Client: My target is a DUF4276 family protein: MDLHIIPECYIDTKLLKIAVPPKGRYNHQKGCPNVMKLMQEKLRSDFALGIIDKDKVIMKYVEEFNDIIHIPDKLQLLKHPHRHHYLIFICPAPEKWMIATAEDAGLSLTDFGLPHDFDKLSKITKTSKSENDDPYSANFQQLFKEIKRKESPYWMIFSFWIAYLKANPYTADIGWLIQETERLVGNS

The starting minibinder is: MKEELEKMSLRELYRLLFEYQDKMFDAQDAVKSGAMTQEEYDATGYEEVIEMILEAIGDYHKR

Structure prediction before any mutation:
Amino acid sequence: MDLHIIPECYIDTKLLKIAVPPKGRYNHQKGCPNVMKLMQEKLRSDFALGIIDKDKVIMKYVEEFNDIIHIPDKLQLLKHPHRHHYLIFICPAPEKWMIATAEDAGLSLTDFGLPHDFDKLSKITKTSKSENDDPYSANFQQLFKEIKRKESPYWMIFSFWIAYLKANPYTADIGWLIQETERLVGNS
Amino acid sequence: MKEELEKMSLRELYRLLFEYQDKMFDAQDAVKSGAMTQEEYDATGYEEVIEMILEAIGDYHKR
């Protein structure tokens, strides 16, 4: 089931692994076109969950999905009406999402040895290709530990969507998922 | 453990999940630094506890 969860880039893969640790590995694909191709071709009749950036070109396949949960400037969940396919958008980009989520928790990335600036942060996240190549891995771990300790609703929601869909790939109760997401946001 | 998880609210399950994730990540760092062997890491059971918590979260709607 982990190989049916398809993050678009390294930083999406890192966020995903920290939010919901895999048994093996997630199926990281380089770029939105490759994610869409894998979903449409190899996983056409199977469960698939794509984790993608919203700030880029909208692929044709994405237009087939219905927006089912939208948290402005944070997260969006989409469902294909005829397939067992889902998309999570990290809005508008994972680096901006990390900065915004930290700010909502009253934190600055600079307290964790990371730049609190999109361009500088993007340079760090884009130069790393794997966990072993990331000299800032410990800094990110400490940042995410504190965001979790502050009980960030956006971190909880991101983790909840992935854990729930992974456990209910063909049987998800969409109405309940929407209702429980609203509860998590409202009780933060 | 399994019966205890079934009694927890979703928020309590996430608090527990985050606690065990932190334990697991700290242990993984200890393996990387040489302070812990892979065998010691496997014996912690952290990955198995995390899987149980994730299963309880995934089954929550069935309550």

Where do they meet?

Consultant: Binder helices 2 and 4 lie across a largely helical site. It includes the target's Ile18 to Pro21, hydrophobic Met156, Phe160 and Trp176, and charged Lys145, Lys148 and Glu151. All structures and outcomes here are computed, not measured. Each design modifies the reference, meaning the best sequence so far, and is compared with it.

Client: What does Leu10Val + His61Trp do? Leu10 rests against target Phe160 and Glu180, and His61 against target Tyr164 and Trp176.

Consultant: It ranks far lower, with no reliable placement. Valine may reach too little, or tryptophan may crowd its neighbours.

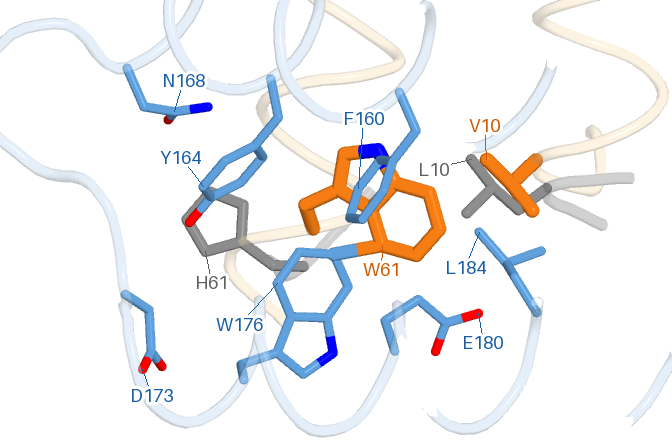
Leu10Val + His61Trp near target Phe160, Tyr164 and Trp176, with old side chains gray, new ones orange and target residues blue. The close-ups each come from a single predicted structure, whose polar contacts are dashed; the discussion ignores those that don't recur across predictions.

Client: And Phe25Val + Ile50Val? Phe25 touches target Ile18 and Gln141, while Ile50 meets target Pro21.

Consultant: Computed binding goes down, and the pose is uncertain. Both side chains shrink, plausibly burying less hydrophobic surface.

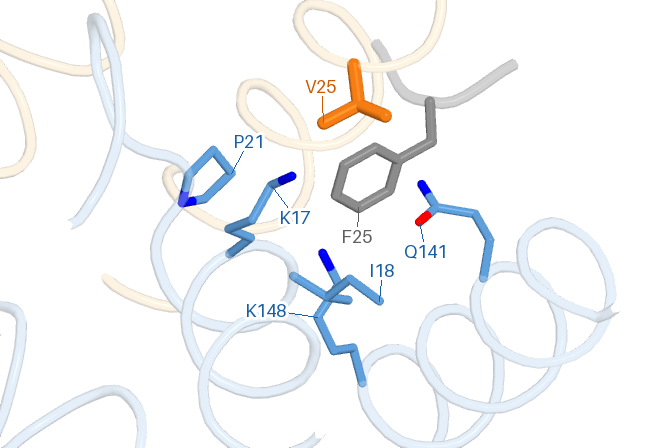
Phe25Val beside target Ile18 and Gln141.

Client: Leu10Lys + Asp26Ser changes the leucine on target Phe160 and an aspartate that grazes target Lys145.

Consultant: That is predicted to bind much worse. No dependable pose emerges, but a charge beside an aromatic patch could be costly to bury.

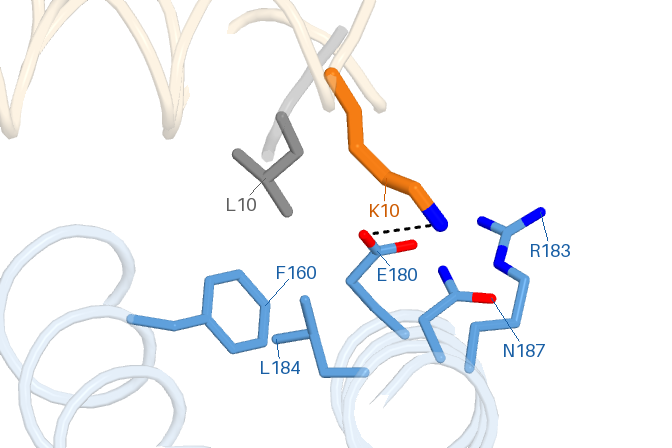
Leu10Lys near target Phe160, Glu180 and Leu184.

Client: What about Arg11Glu + Phe18Tyr? Arg11 forms a salt bridge with target Glu151, and Phe18 lies against target Lys148, Trp155 and Met156.

Consultant: The design ranks lower. Its geometry is unresolved, though glutamate would probably repel Glu151. The tyrosine's effect cannot be separated out.

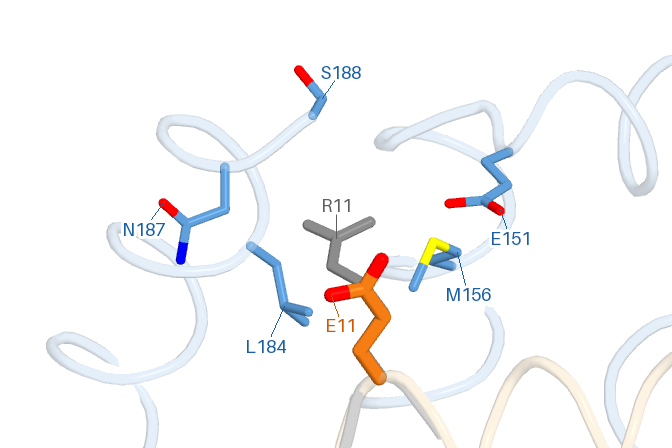
Arg11Glu, overlaid on the reference pose, near target Glu151 and Asn187.

Client: Phe18Ala + Ile50Met removes that same ring and changes the isoleucine on target Pro21.

Consultant: Computed binding is about unchanged, so the reference stays. Ala18 keeps only target Lys148, and Met50 still meets Pro21. The phenyl ring may contribute little, unless methionine compensates.

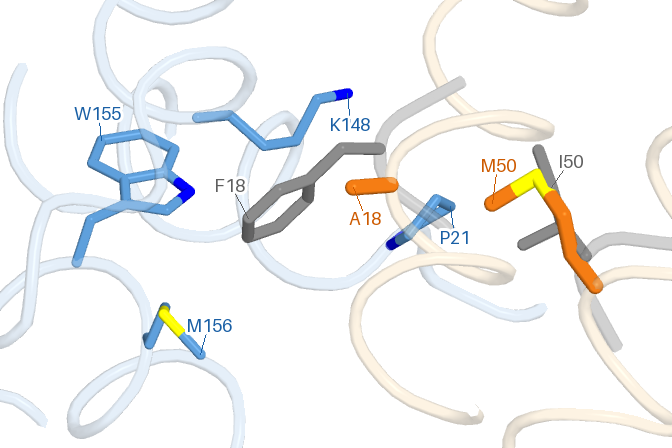
Phe18Ala + Ile50Met with target Pro21, Lys148, Trp155 and Met156.

Client: How does Leu10Ile + Leu54Lys fare? These leucines contact target Phe160 and Val20, respectively.

Consultant: It is predicted to weaken binding greatly, and the binder cannot be placed with confidence. Lysine probably suits the nonpolar Val20 poorly, and isoleucine's branching near the backbone may also fit badly.

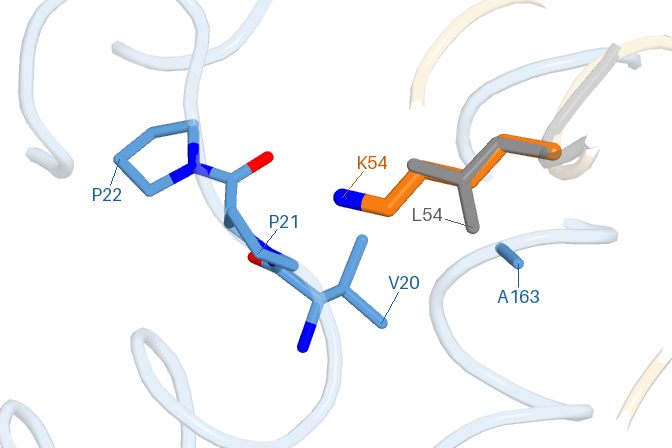
Leu54Lys, overlaid on the reference pose, near target Val20 and Ala163.

Client: And Leu10Lys + Ile50Val, at the contacts with target Phe160 and Pro21?

Consultant: It ranks far lower, again without a trustworthy pose. Every design replacing Leu10 so far drops steeply, which suggests that leucine matters, although it never changes alone.

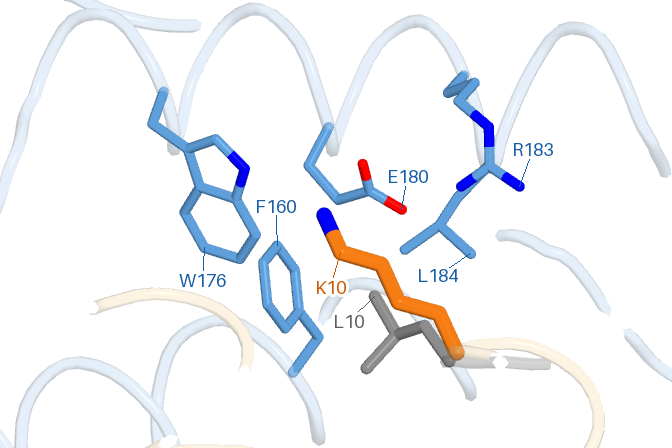
Leu10Lys, overlaid on the reference pose, near target Phe160 and Leu184.

Client: Phe25Glu + Glu51Lys alters the ring on target Ile18 and the glutamate against target Lys23.

Consultant: The pair is predicted to impair binding. The new contacts are unclear, but Glu25 would give up hydrophobic packing, and Lys51 might repel Lys23.

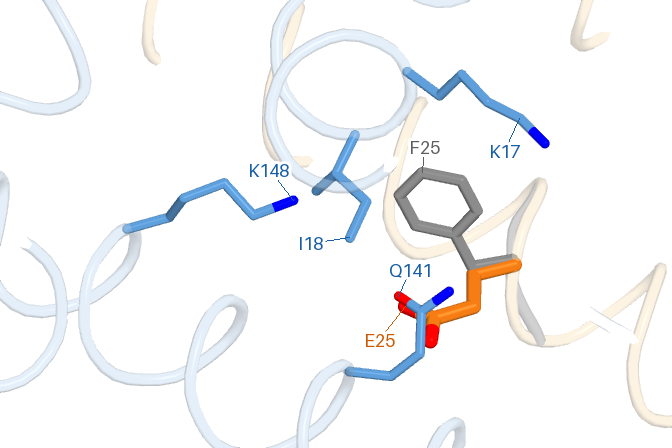
Phe25Glu, overlaid on the reference pose, near target Ile18 and Gln141.

Client: What of Phe18Tyr + Tyr60Leu? Phe18 touches target Lys148, Trp155 and Met156, and Tyr60 leans on target Trp176.

Consultant: It ranks far higher and becomes the reference. Tyr18 lies along target Lys145, Lys148 and Arg149, while Leu60 keeps the Trp176 contact. Binder Asp22 gains a salt bridge to Lys145, and Leu10 trades target Glu180 for Leu184, though Arg11 and Tyr14 lose hydrogen bonds to the target backbone. A more polar ring may suit those basic residues, but either substitution could be responsible.

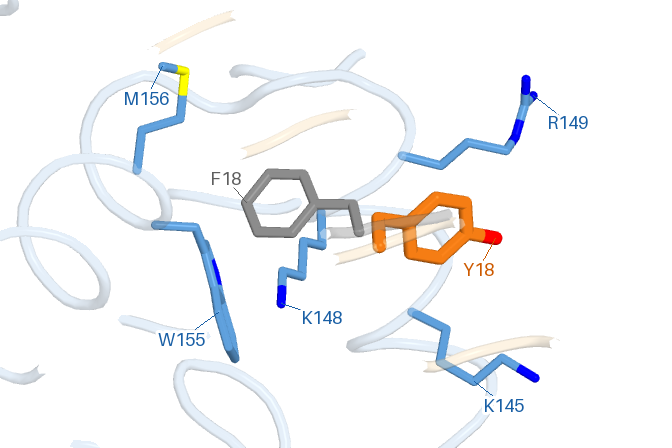
Phe18Tyr among target Lys145, Lys148 and Arg149.

Client: From there, Ile50Trp + Ile57Leu? The isoleucines touch target Pro21 and Phe160, respectively.

Consultant: Computed binding goes down. Trp50 stays on Pro21, but Leu57 leaves Phe160 and only brushes target Tyr164. Isoleucine's shape may fit that spot better.

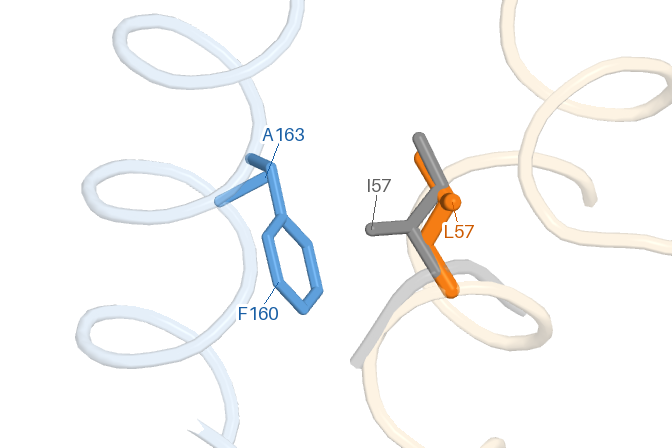
Ile57Leu beside target Phe160 and Ala163.

Client: Asp22Thr + Ile57Gly changes the partners of target Lys145 and Phe160.

Consultant: This is predicted to bind far worse, with no settled pose. Threonine cannot form the salt bridge, while glycine offers no side chain and may loosen the helix.

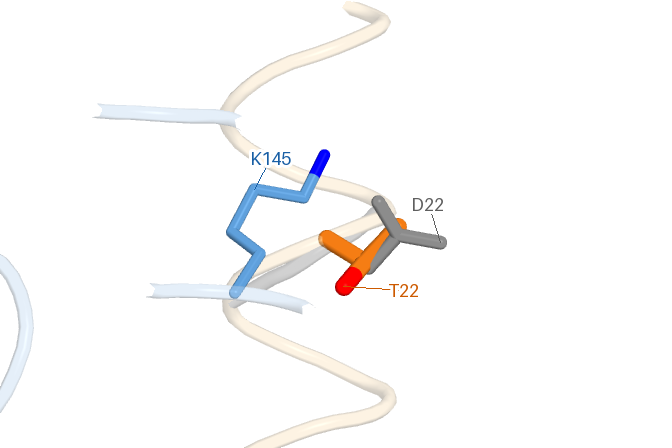
Asp22Thr, overlaid on the reference pose, beside target Lys145.

Client: How about Tyr14Arg + Leu60Thr? Tyr14 contacts target Lys148, Met156 and Ser159, and Leu60 sits on target Trp176.

Consultant: It ranks much lower. Arg14 retains only Met156, and Thr60 scarcely reaches Trp176. New salt bridges from binder Asp22 and Glu51 to target Lys148 and Lys166 apparently cannot make up for the lost packing.

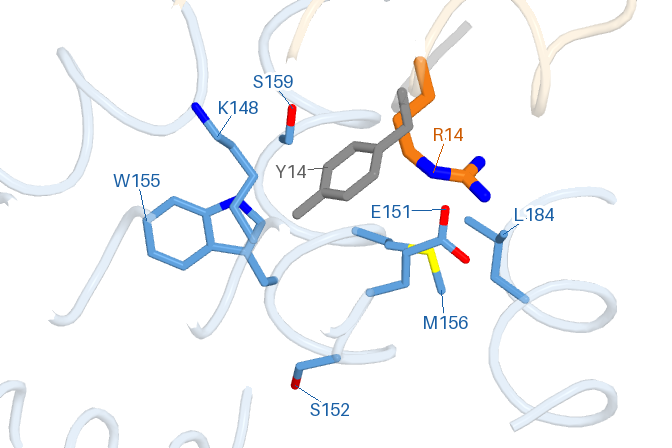
Tyr14Arg near target Lys148, Met156 and Ser159.

Client: Tyr14Trp + Gln21Tyr replaces that tyrosine and a glutamine that hydrogen-bonds to target Lys148 and the backbone of target Lys17 and Ile18.

Consultant: Together they are predicted to weaken binding. Trp14 keeps target Met156 and Ser159. Binder Tyr21 still touches target Pro21 but makes none of those hydrogen bonds, and Asp22 loses its salt bridge. These polar losses may explain the drop.

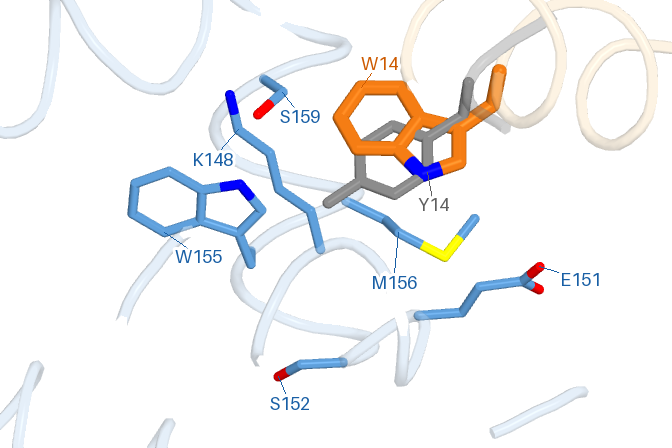
Tyr14Trp near target Met156 and Ser159.

Client: And Leu10Gly + Arg11Phe? Leu10 now meets target Phe160 and Leu184, while Arg11 pairs with target Glu151 and touches Met156.

Consultant: Computed binding falls sharply, leaving the placement uncertain. Removing a hydrophobic anchor and a salt bridge together is the likely cause.

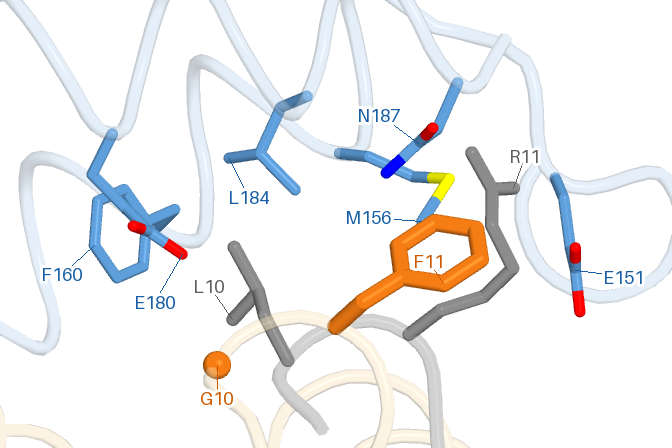
Leu10Gly + Arg11Phe with target Glu151, Phe160 and Leu184.

Client: What happens with Leu17Val + His61Leu? Leu17 skims target Ala19 and Pro21. His61 hydrogen-bonds to target Tyr164 and rests against it and Trp176.

Consultant: The design ranks far lower, and the binder shifts. Val17 grazes Pro21, while Leu61 contacts target Ala163 and Tyr164 and bonds through its backbone to Asn168. Binder Leu10 loses target Phe160 and Leu184, so the histidine may help hold the whole arrangement in place.

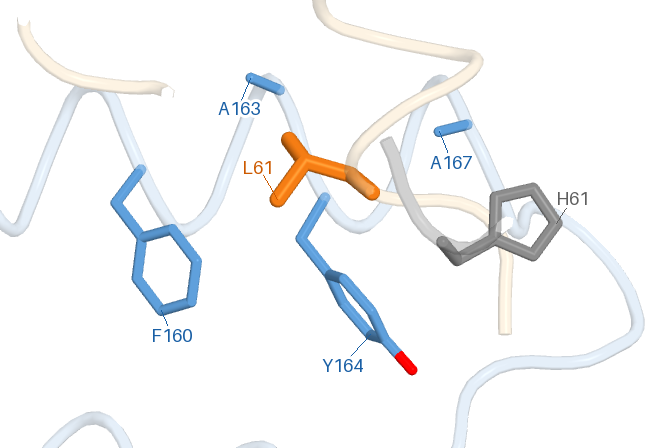
His61Leu near target Ala163 and Tyr164, with the old binder overlaid on the new pose.

Client: And Tyr14Leu + Met24Leu? Tyr14 lies against target Lys148, Met156 and Ser159, and Met24 just reaches target Pro21.

Consultant: This is predicted to improve binding and becomes the reference. Leu14 touches Met156, and Leu24 settles against Pro21. Binder Tyr18 leaves target Lys145 and Arg149 and hydrogen-bonds to target Ser159 and the Trp155 backbone, while Asp22 loses its salt bridge. Leucine at 14, smaller than arginine or tryptophan, may make room for Tyr18, though the closer packing at 24 could matter as much.

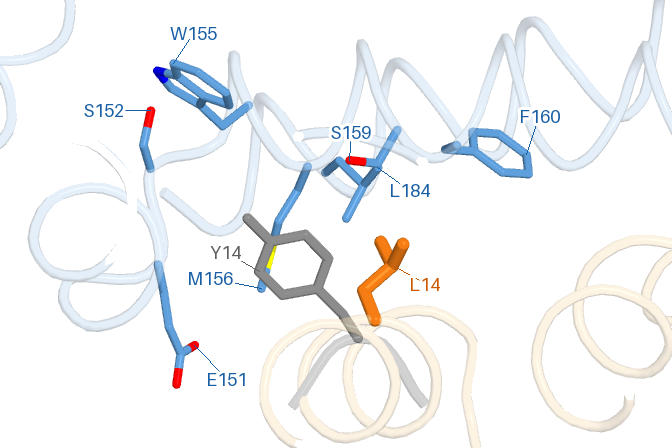
Tyr14Leu near target Trp155, Met156 and Ser159.

Client: Which design ranks highest overall?

Consultant: The one carrying Tyr14Leu + Phe18Tyr + Met24Leu + Tyr60Leu. It ranks far above the start and has a confidently predicted interface: MKEELEKMSLRELLRLLYEYQDKLFDAQDAVKSGAMTQEEYDATGYEEVIEMILEAIGDLHKR

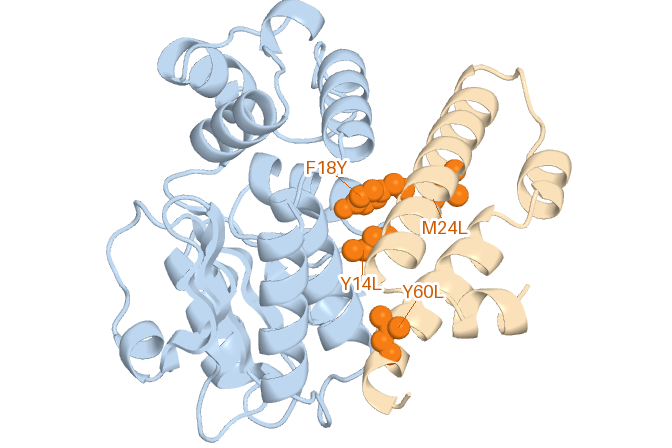
The final complex, with the target pale blue, the binder pale orange and side chains that differ from the start as orange spheres.

Client: So what does this target want from a binder?

Consultant: Since substitutions come in pairs, individual roles are inferred. The predictions favor hydrophobic side chains of the right shape: Leu10 and Ile57 on target Phe160, Leu14 on target Met156, and Leu60 on target Trp176. Binder Leu24, Phe25 and Leu54 cover target Pro21, Ile18 and Val20, respectively.

Around those, they favor matched polar partners: Arg11 and Arg15 for target Glu151, Glu51 for target Lys23, Tyr18 for target Ser159, His61 for target Tyr164, and Gln21 for target Lys148 and the backbone around Ile18.

They disfavor designs that replace binder Leu10 or Ile57, put charges on hydrophobic contacts, reverse the charge at 11 or 51, or remove the hydrogen-bonding side chains of Gln21 or His61.